A phenylalanine on one of the target's helices marks this site, touched at once by a strand and a helix of the starting binder. The target is bacterial excinuclease ABC subunit C, possibly a single domain of it, and the binder is a 91-residue miniprotein.

Target: MYYVYTIRSHVDGRIYVGFSNELKQRVKAHNTGQSKYTAKYKPWDLIFYSAFEKQNTAKEFEQYLKSHSGKAFANKHLFRD

Starting binder: MKKIKLYGDGEGEITIEEANKLLKKKDDKGIWVIVYLSNKELDEKLFKNIDAIFNFNPEKLDLSLEEAMEIVKQIFKDMGIPIKSIILIED

Computed backbone of the complex, before any changes:
Amino acid sequence: MYYVYTIRSHVDGRIYVGFSNELKQRVKAHNTGQSKYTAKYKPWDLIFYSAFEKQNTAKEFEQYLKSHSGKAFANKHLFRD
Amino acid sequence: MKKIKLYGDGEGEITIEEANKLLKKKDDKGIWVIVYLSNKELDEKLFKNIDAIFNFNPEKLDLSLEEAMEIVKQIFKDMGIPIKSIILIED
Repeated sequence: MYYVYTIRSHVDGRIYVGFSNELKQRVKAHNTGQSKYTAKYKPWDLIFYSAFEKQNTAKEFEQYLKSHSGKAFANKHLFRD
Repeated sequence: MKKIKLYGDGEGEITIEEANKLLKKKDDKGIWVIVYLSNKELDEKLFKNIDAIFNFNPEKLDLSLEEAMEIVKQIFKDMGIPIKSIILIED
């Protein structure tokens, strides 16, 4: 399955949206500083994830979450705390 | 305690053991929203033909089953992908 996930930084509460076919390894890489952008804001909490049978659907969801409207929806309903 | 709810085709029940097999991970907690984009029979094939799964972390999100379902429905509506049925599991 193809995973689309969101993680929140303990440092400043920012959200990162990622795509992977190996969710646990990818989240661990973010928290061990193996990705240049996310290393600066580690540690990260996994807020939610999704798994899709088709890669095209997963990429569409990733693009949605990164879009202005998708970010606004997610901030309102998922990250409102 | 697991709660199981069907939306769309709304027929049949699954056990807690069947839900755990479907999710492959027994120790993940939270709300599971299981999405079917085509009509599926509620039988053994149900667990093999999942189109999408969402897991919401209960330590980070305070959502009801109904809220989680509505969030996922709106996401697919915004993507222009009609949903046929949903199974909701709270673990």

Every structure and binding verdict here comes from computation rather than experiment.

That phenylalanine is the target's Phe61. The binder's third strand pairs with the target strand running through Tyr49 and Ala51, while its second helix lies across target Phe61, Tyr64 and Phe73. Each design mutates the parent, meaning the best binder so far.

## Design 1: F56I/L61F

With F56I/L61F present, the binder's hold is predicted to loosen. Binder Phe56 spans target Phe48 and Leu78, and binder Leu61 spans target Ile47 and Leu78; both replacements keep only Leu78. Binder Asn57 also loses its hydrogen bonds to the target backbone, suggesting that this end of the strand pairing frays. The parent stays.

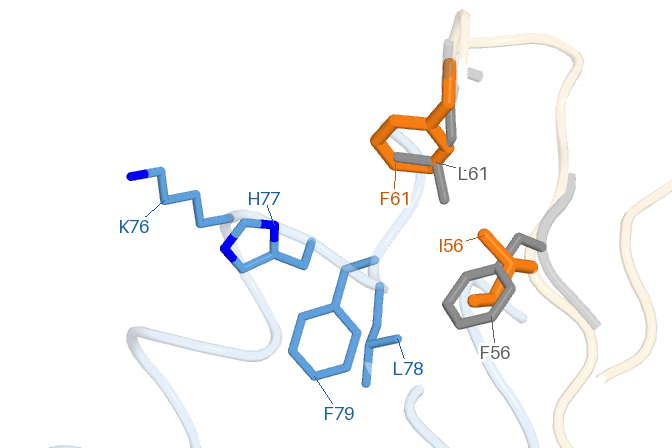
F56I/L61F near target His77 and Leu78, with the old binder laid onto the new pose, old side chains gray, new ones orange and target residues blue. Only one of the repeated predictions is pictured each time, with dashes for its possible hydrogen bonds; the text goes by what most predictions agree on, which may be fewer bonds.

## Design 2: I50L/D51R/F54Y/N55E

Against this target, I50L/D51R/F54Y/N55E is modelled as strongly unfavorable. In the parent, binder Asp51 and Asn55 pair through their backbones with target Glu53 and Tyr49, and binder Phe54 rests on target Ser50, Phe52 and Phe61. The mutant cannot be placed reliably, so it is dropped with no single mutation to blame.

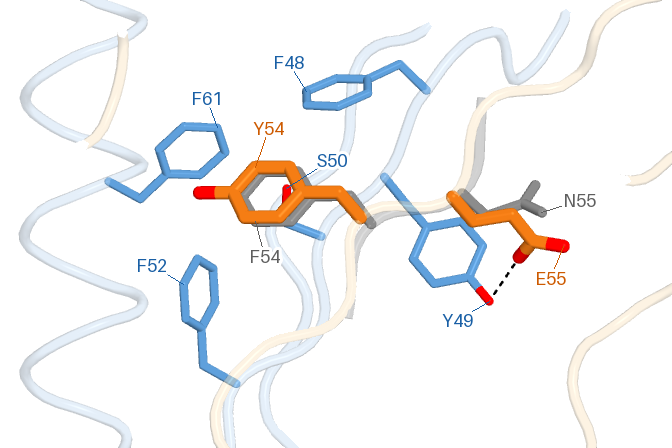
F54Y and N55E beside target Tyr49, Ser50, Phe52 and Phe61.

## Design 3: L61F/M79R

If you make L61F/M79R, predicted binding goes down. Binder Met79 lies against target Glu60, Phe61 and Tyr64; arginine forms a salt bridge with Glu60 but leaves Tyr64. The binder's new Phe61 adds target Phe48 to the leucine's contacts, while binder Asp28 and Trp32 release target Tyr49. The gains apparently fail to cover the losses, and neither mutation is kept.

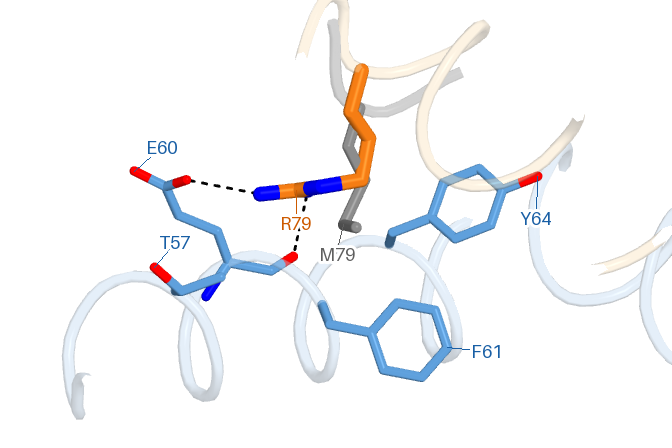
M79R with target Glu60, Phe61 and Tyr64.

## Design 4: I50A/M79K

I50A/M79K sharply weakens predicted affinity, leaving no trustworthy bound structure. Binder Ile50 only grazes target Met1 and Glu53, whereas binder Met79 covers aromatic rings. Both designs with a positive charge at 79 lose to the parent, which hints that a nonpolar chain suits it, though neither tests that alone.

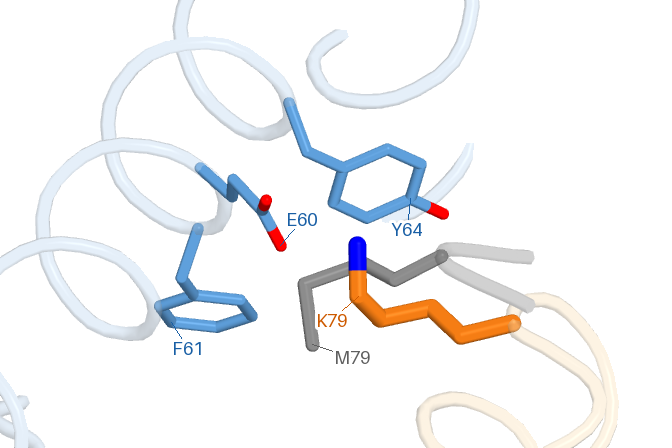
M79K near target Glu60, Phe61 and Tyr64.

## Design 5: A52Y/N55L

The expected consequence of A52Y/N55L is weakened binding. Binder Tyr52 keeps the alanine's contact with target Phe52 and reaches target Thr57, and binder Leu55 holds target Tyr49 as asparagine does. But binder Asp51 loses its backbone bond to target Glu53, and binder Asp28 and Trp32 leave Tyr49. The larger ring may pry up the strand's end. The parent stands.

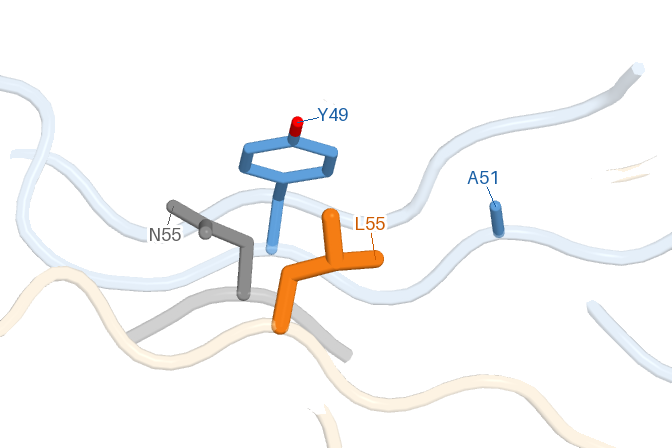
N55L beside target Tyr49 and Ala51.

## Design 6: L61I/I75H

Once L61I/I75H is in place, the modelled hold loosens greatly, and the design is discarded without a dependable pose. Binder Ile75 sits among target Phe61, Tyr64 and Phe73, where a polar histidine is probably a poor fit. Altered branching at binder position 61, against target Ile47 and Leu78, could also contribute.

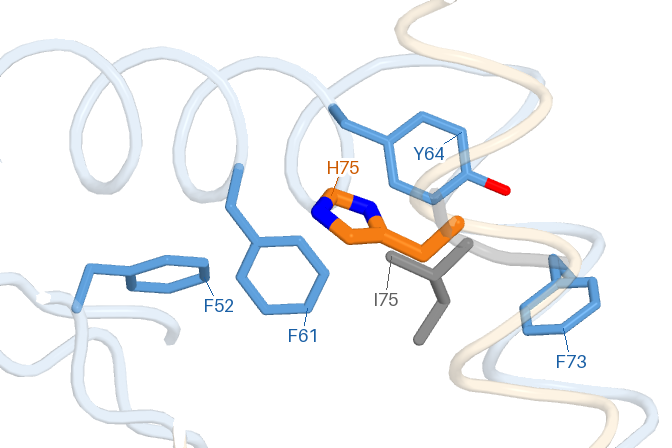
I75H among target Phe52, Phe61, Tyr64 and Phe73.

## Design 7: I53V/F56G

I53V/F56G is computed to be very unfavorable, with no convincing complex, and is not kept. Valine only shortens binder Ile53, which touches target Met1. Glycine removes the whole ring that binder Phe56 lays on target Phe48 and Leu78 and makes the strand more flexible, so it is the likelier cause.

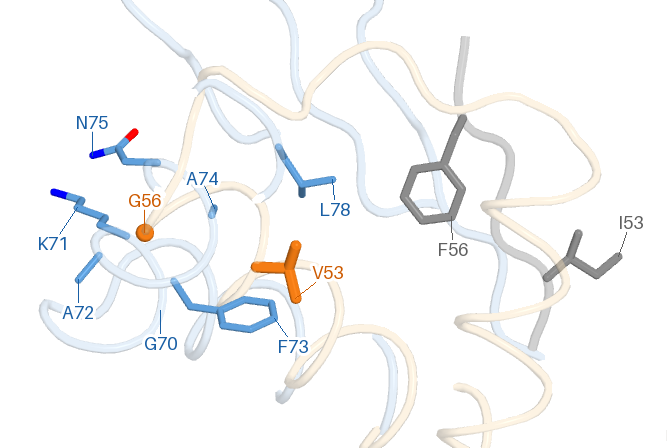
I53V/F56G laid onto the earlier design's pose, with target Phe73, Ala74 and Leu78.

## Design 8: L61M/I71K

Make L61M/I71K and binding is expected to fall. Binder Ile71 nestles against target Phe73, His77 and Leu78; lysine hydrogen-bonds to the His77 backbone but gives up Phe73. Target Ile47 loses both its packing with binder position 61 and its backbone bond to binder Asn57. The new polar contact seems a poor trade, and the parent remains.

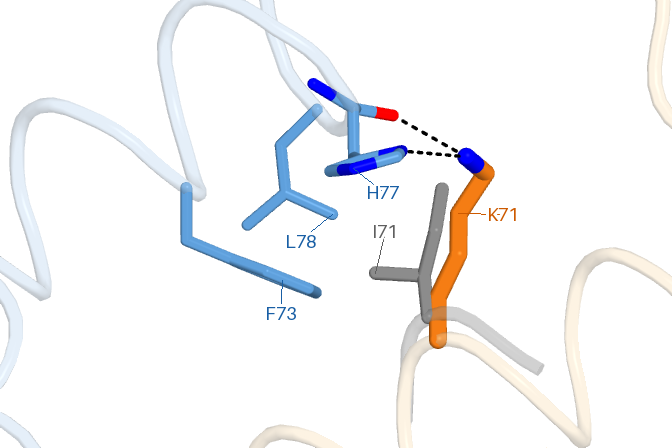
I71K against target Phe73, His77 and Leu78.

## Design 9: A52F/L63I

A52F/L63I lowers predicted affinity and is set aside. Binder Leu63 merely brushes target His77 and Leu78, and isoleucine makes no lasting contact. Phenylalanine at binder position 52 behaves like the earlier tyrosine: it reaches target Thr57, while binder Asp51 unpairs from target Glu53. The repetition suggests that a small residue fits better here.

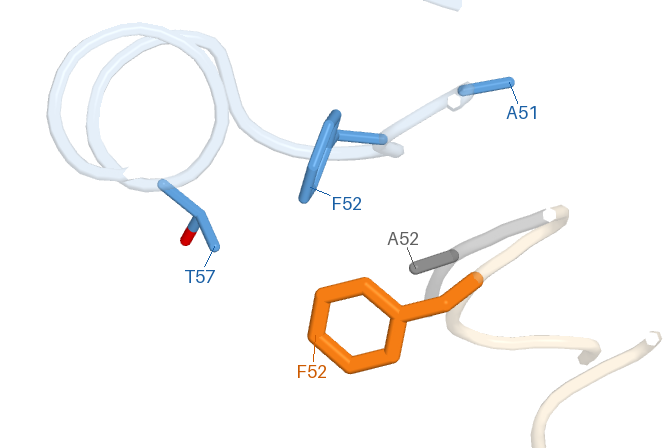
A52F beside target Ala51, Phe52 and Thr57.

## Design 10: N55R/I71E

The modelled result of N55R/I71E is weaker binding. Binder Arg55 preserves the contacts with target Tyr49. Binder Glu71 gains a salt bridge to target Lys76 and a hydrogen bond to target His77, but both it and binder Phe56 come off target Leu78. Uncovering that leucine may cost more than the polar bonds return. The parent is retained.

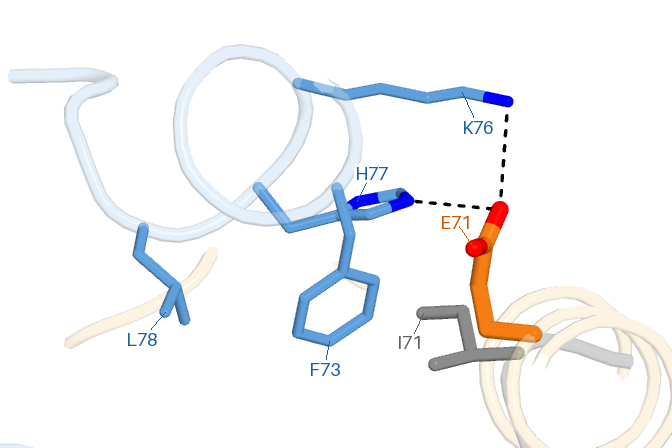
I71E with target Phe73, Lys76, His77 and Leu78.

## Design 11: I53M/F54E

With I53M/F54E, the binder's grip is predicted to slacken severely, and the pair is rejected. Methionine replaces the branched binder Ile53 beside target Met1, and glutamate puts a charge where binder Phe54 meets target Ser50, Phe52 and Phe61. No reliable pose emerges, so contacts cannot tell us which change matters.

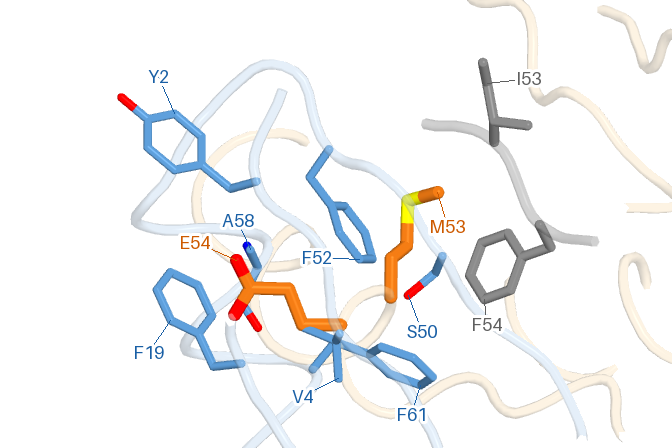
I53M/F54E laid onto the earlier design's pose, near target Ser50, Phe52 and Phe61.

## Design 12: D28E/F56Q/L63F/D78E

D28E/F56Q/L63F/D78E comes out highly unfavorable in the model, and its placement is uncertain. It lengthens binder Asp28 and Asp78, which hydrogen-bond to target Tyr49 and Tyr64 respectively, enlarges the peripheral binder Leu63, and makes binder position 56 polar. Every design lacking Phe56 falls behind, so that ring is the natural suspect. The starting binder is still the parent.

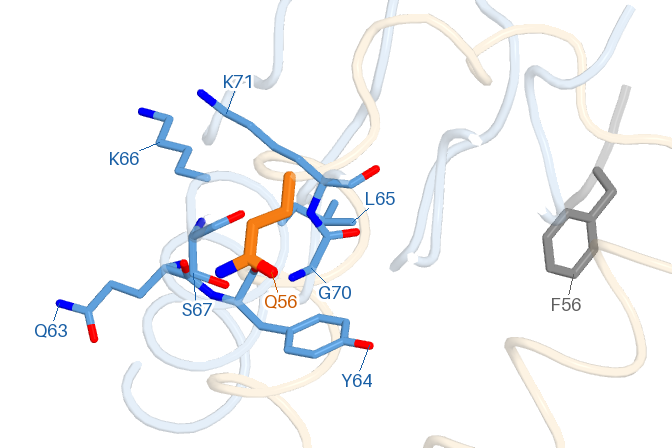
F56Q laid onto the earlier design's pose, with target Tyr64, Leu65 and Lys66.

## Design 13: I53M/N55V/D62W/D78G

If you make I53M/N55V/D62W/D78G, predicted binding goes up. Binder Met53 packs against target Ala51 instead of Met1, and binder Val55 keeps both packing and backbone pairing with target Tyr49. Binder Trp62 bonds through its backbone to target Arg80, while binder Gly78 abandons target Tyr64. Elsewhere, binder Glu41 and Glu44 engage target Lys24 and Tyr3 as binder Asp28 and Trp32 leave Tyr49.

Valine's preference for strands may help, although no mutation is isolated. All four carry forward in the new parent.

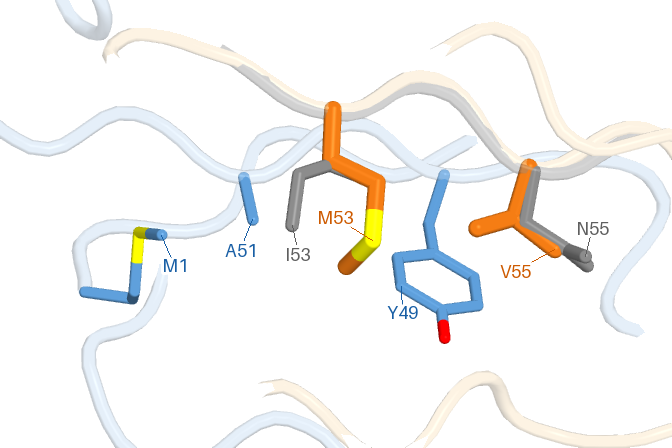
I53M and N55V along target Met1, Tyr49 and Ala51.

## Design 14: M53I/G78N

M53I/G78N improves computed affinity and becomes the parent. The restored binder Ile53 touches target Met1 again, and binder Asn78 recovers the hydrogen bond and packing with target Tyr64, now without aspartate's charge. Replacing glycine may also steady the helix. Together these apparently outweigh a lost backbone bond between binder Asn57 and target Ile47.

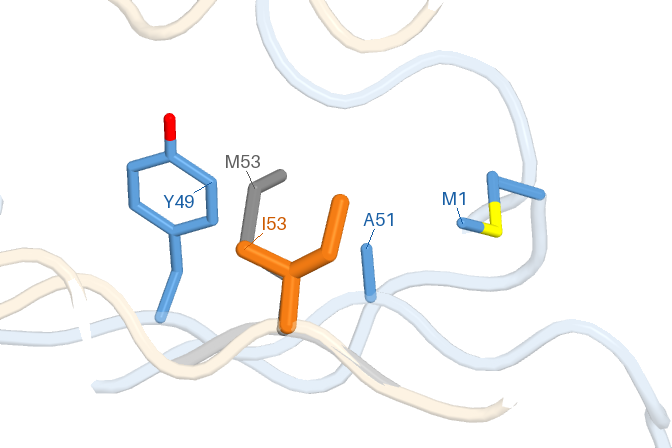
M53I near target Met1, Tyr49 and Ala51.

## Design 15: F54E/W62D

The predicted consequence of F54E/W62D is strengthened binding, and both mutations are kept. Binder Glu54 gives up the ring's contacts with target Phe48 and Phe52, but stays against target Ser50 and Phe61 and hydrogen-bonds to the serine. Binder Asp62 retains the backbone bond to target Arg80, so that bond needs no tryptophan. Binder Glu67 gains a salt bridge to Arg80, and binder Asn57 pairs with target Ile47 again.

The same F54E fares badly alongside I53M in design 11, so its effect probably depends on the surrounding sequence; the contacts do not explain how.

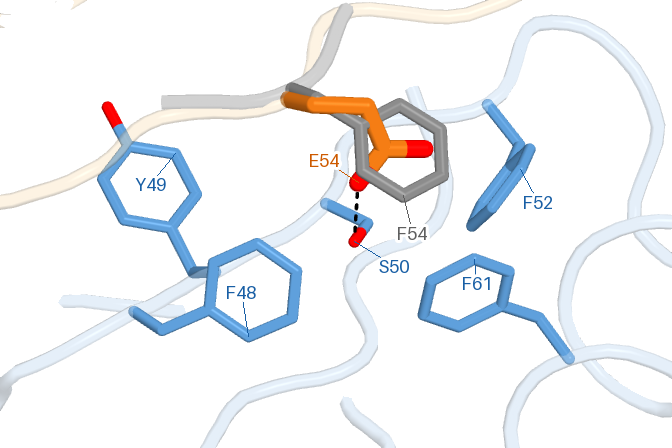
F54E among target Phe48, Ser50, Phe52 and Phe61.

## Design 16: E44M/I50T

Given E44M/I50T, the hold is expected to loosen markedly. Binder Glu44 hydrogen-bonds to and lies against target Tyr3, which methionine, lacking the carboxylate, scarcely reaches. Binder Thr50 remains marginal, like the isoleucine, but its neighbor Asp51 loses the backbone bond to target Glu53. Either loss could matter, and the parent stays.

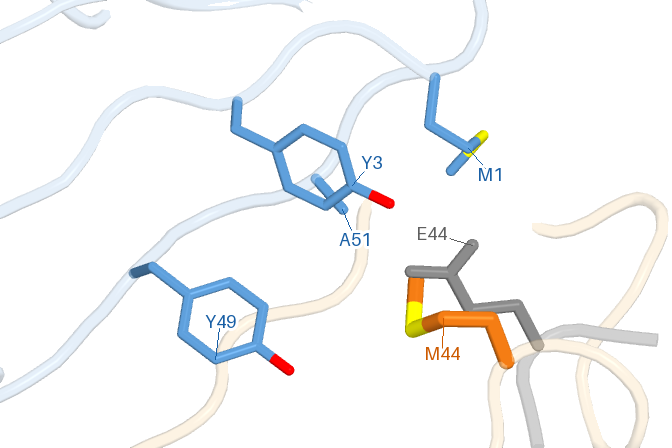
E44M near target Met1, Tyr3 and Tyr49.

## What this target wants

The best binder is design 15, predicted to bind far better than the start, with a confidently modelled interface. Its net changes are F54E/N55V/D78N.

Final binder: MKKIKLYGDGEGEITIEEANKLLKKKDDKGIWVIVYLSNKELDEKLFKNIDAIEVFNPEKLDLSLEEAMEIVKQIFKNMGIPIKSIILIED

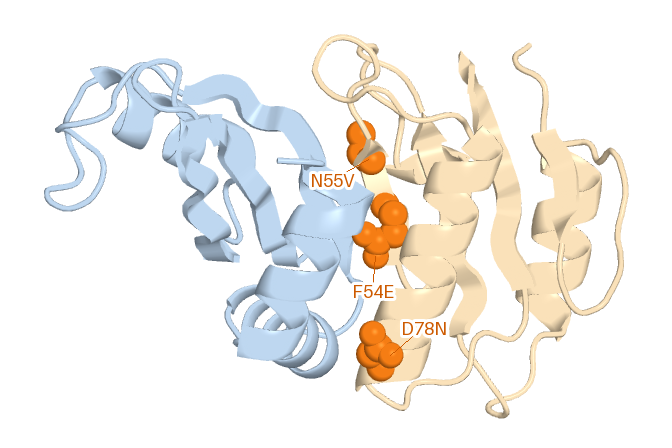
The final complex, with the target pale blue, the binder pale orange and the F54E/N55V/D78N side chains as orange spheres.

The predictions favor a binder whose residues 51 to 57 pair with the target backbone from Glu53 to Ile47. Along that binder stretch they prefer a small alanine at 52, branched isoleucine and valine at 53 and 55, and phenylalanine at 56 to cover target Phe48 and Leu78. Position 54 can take a glutamate that bonds to target Ser50, at least in the final sequence.

Beside the strand, they favor nonpolar binder residues: Leu61 on target Ile47 and Leu78, and Ile71, Ile75 and Met79 across target Phe73, Phe61 and Tyr64. Polar partners belong around this patch, with binder Asn78 meeting target Tyr64, and binder Glu41, Glu44, Lys60 and Glu67 meeting target Lys24, Tyr3, Asp45 and Arg80 respectively.

In the binder, the models argue against aromatic rings at 52, removing the ring at 56, polar or charged residues at 71, 75 and 79, and giving up Glu44. Because every design changes several residues together, each of these preferences remains an inference.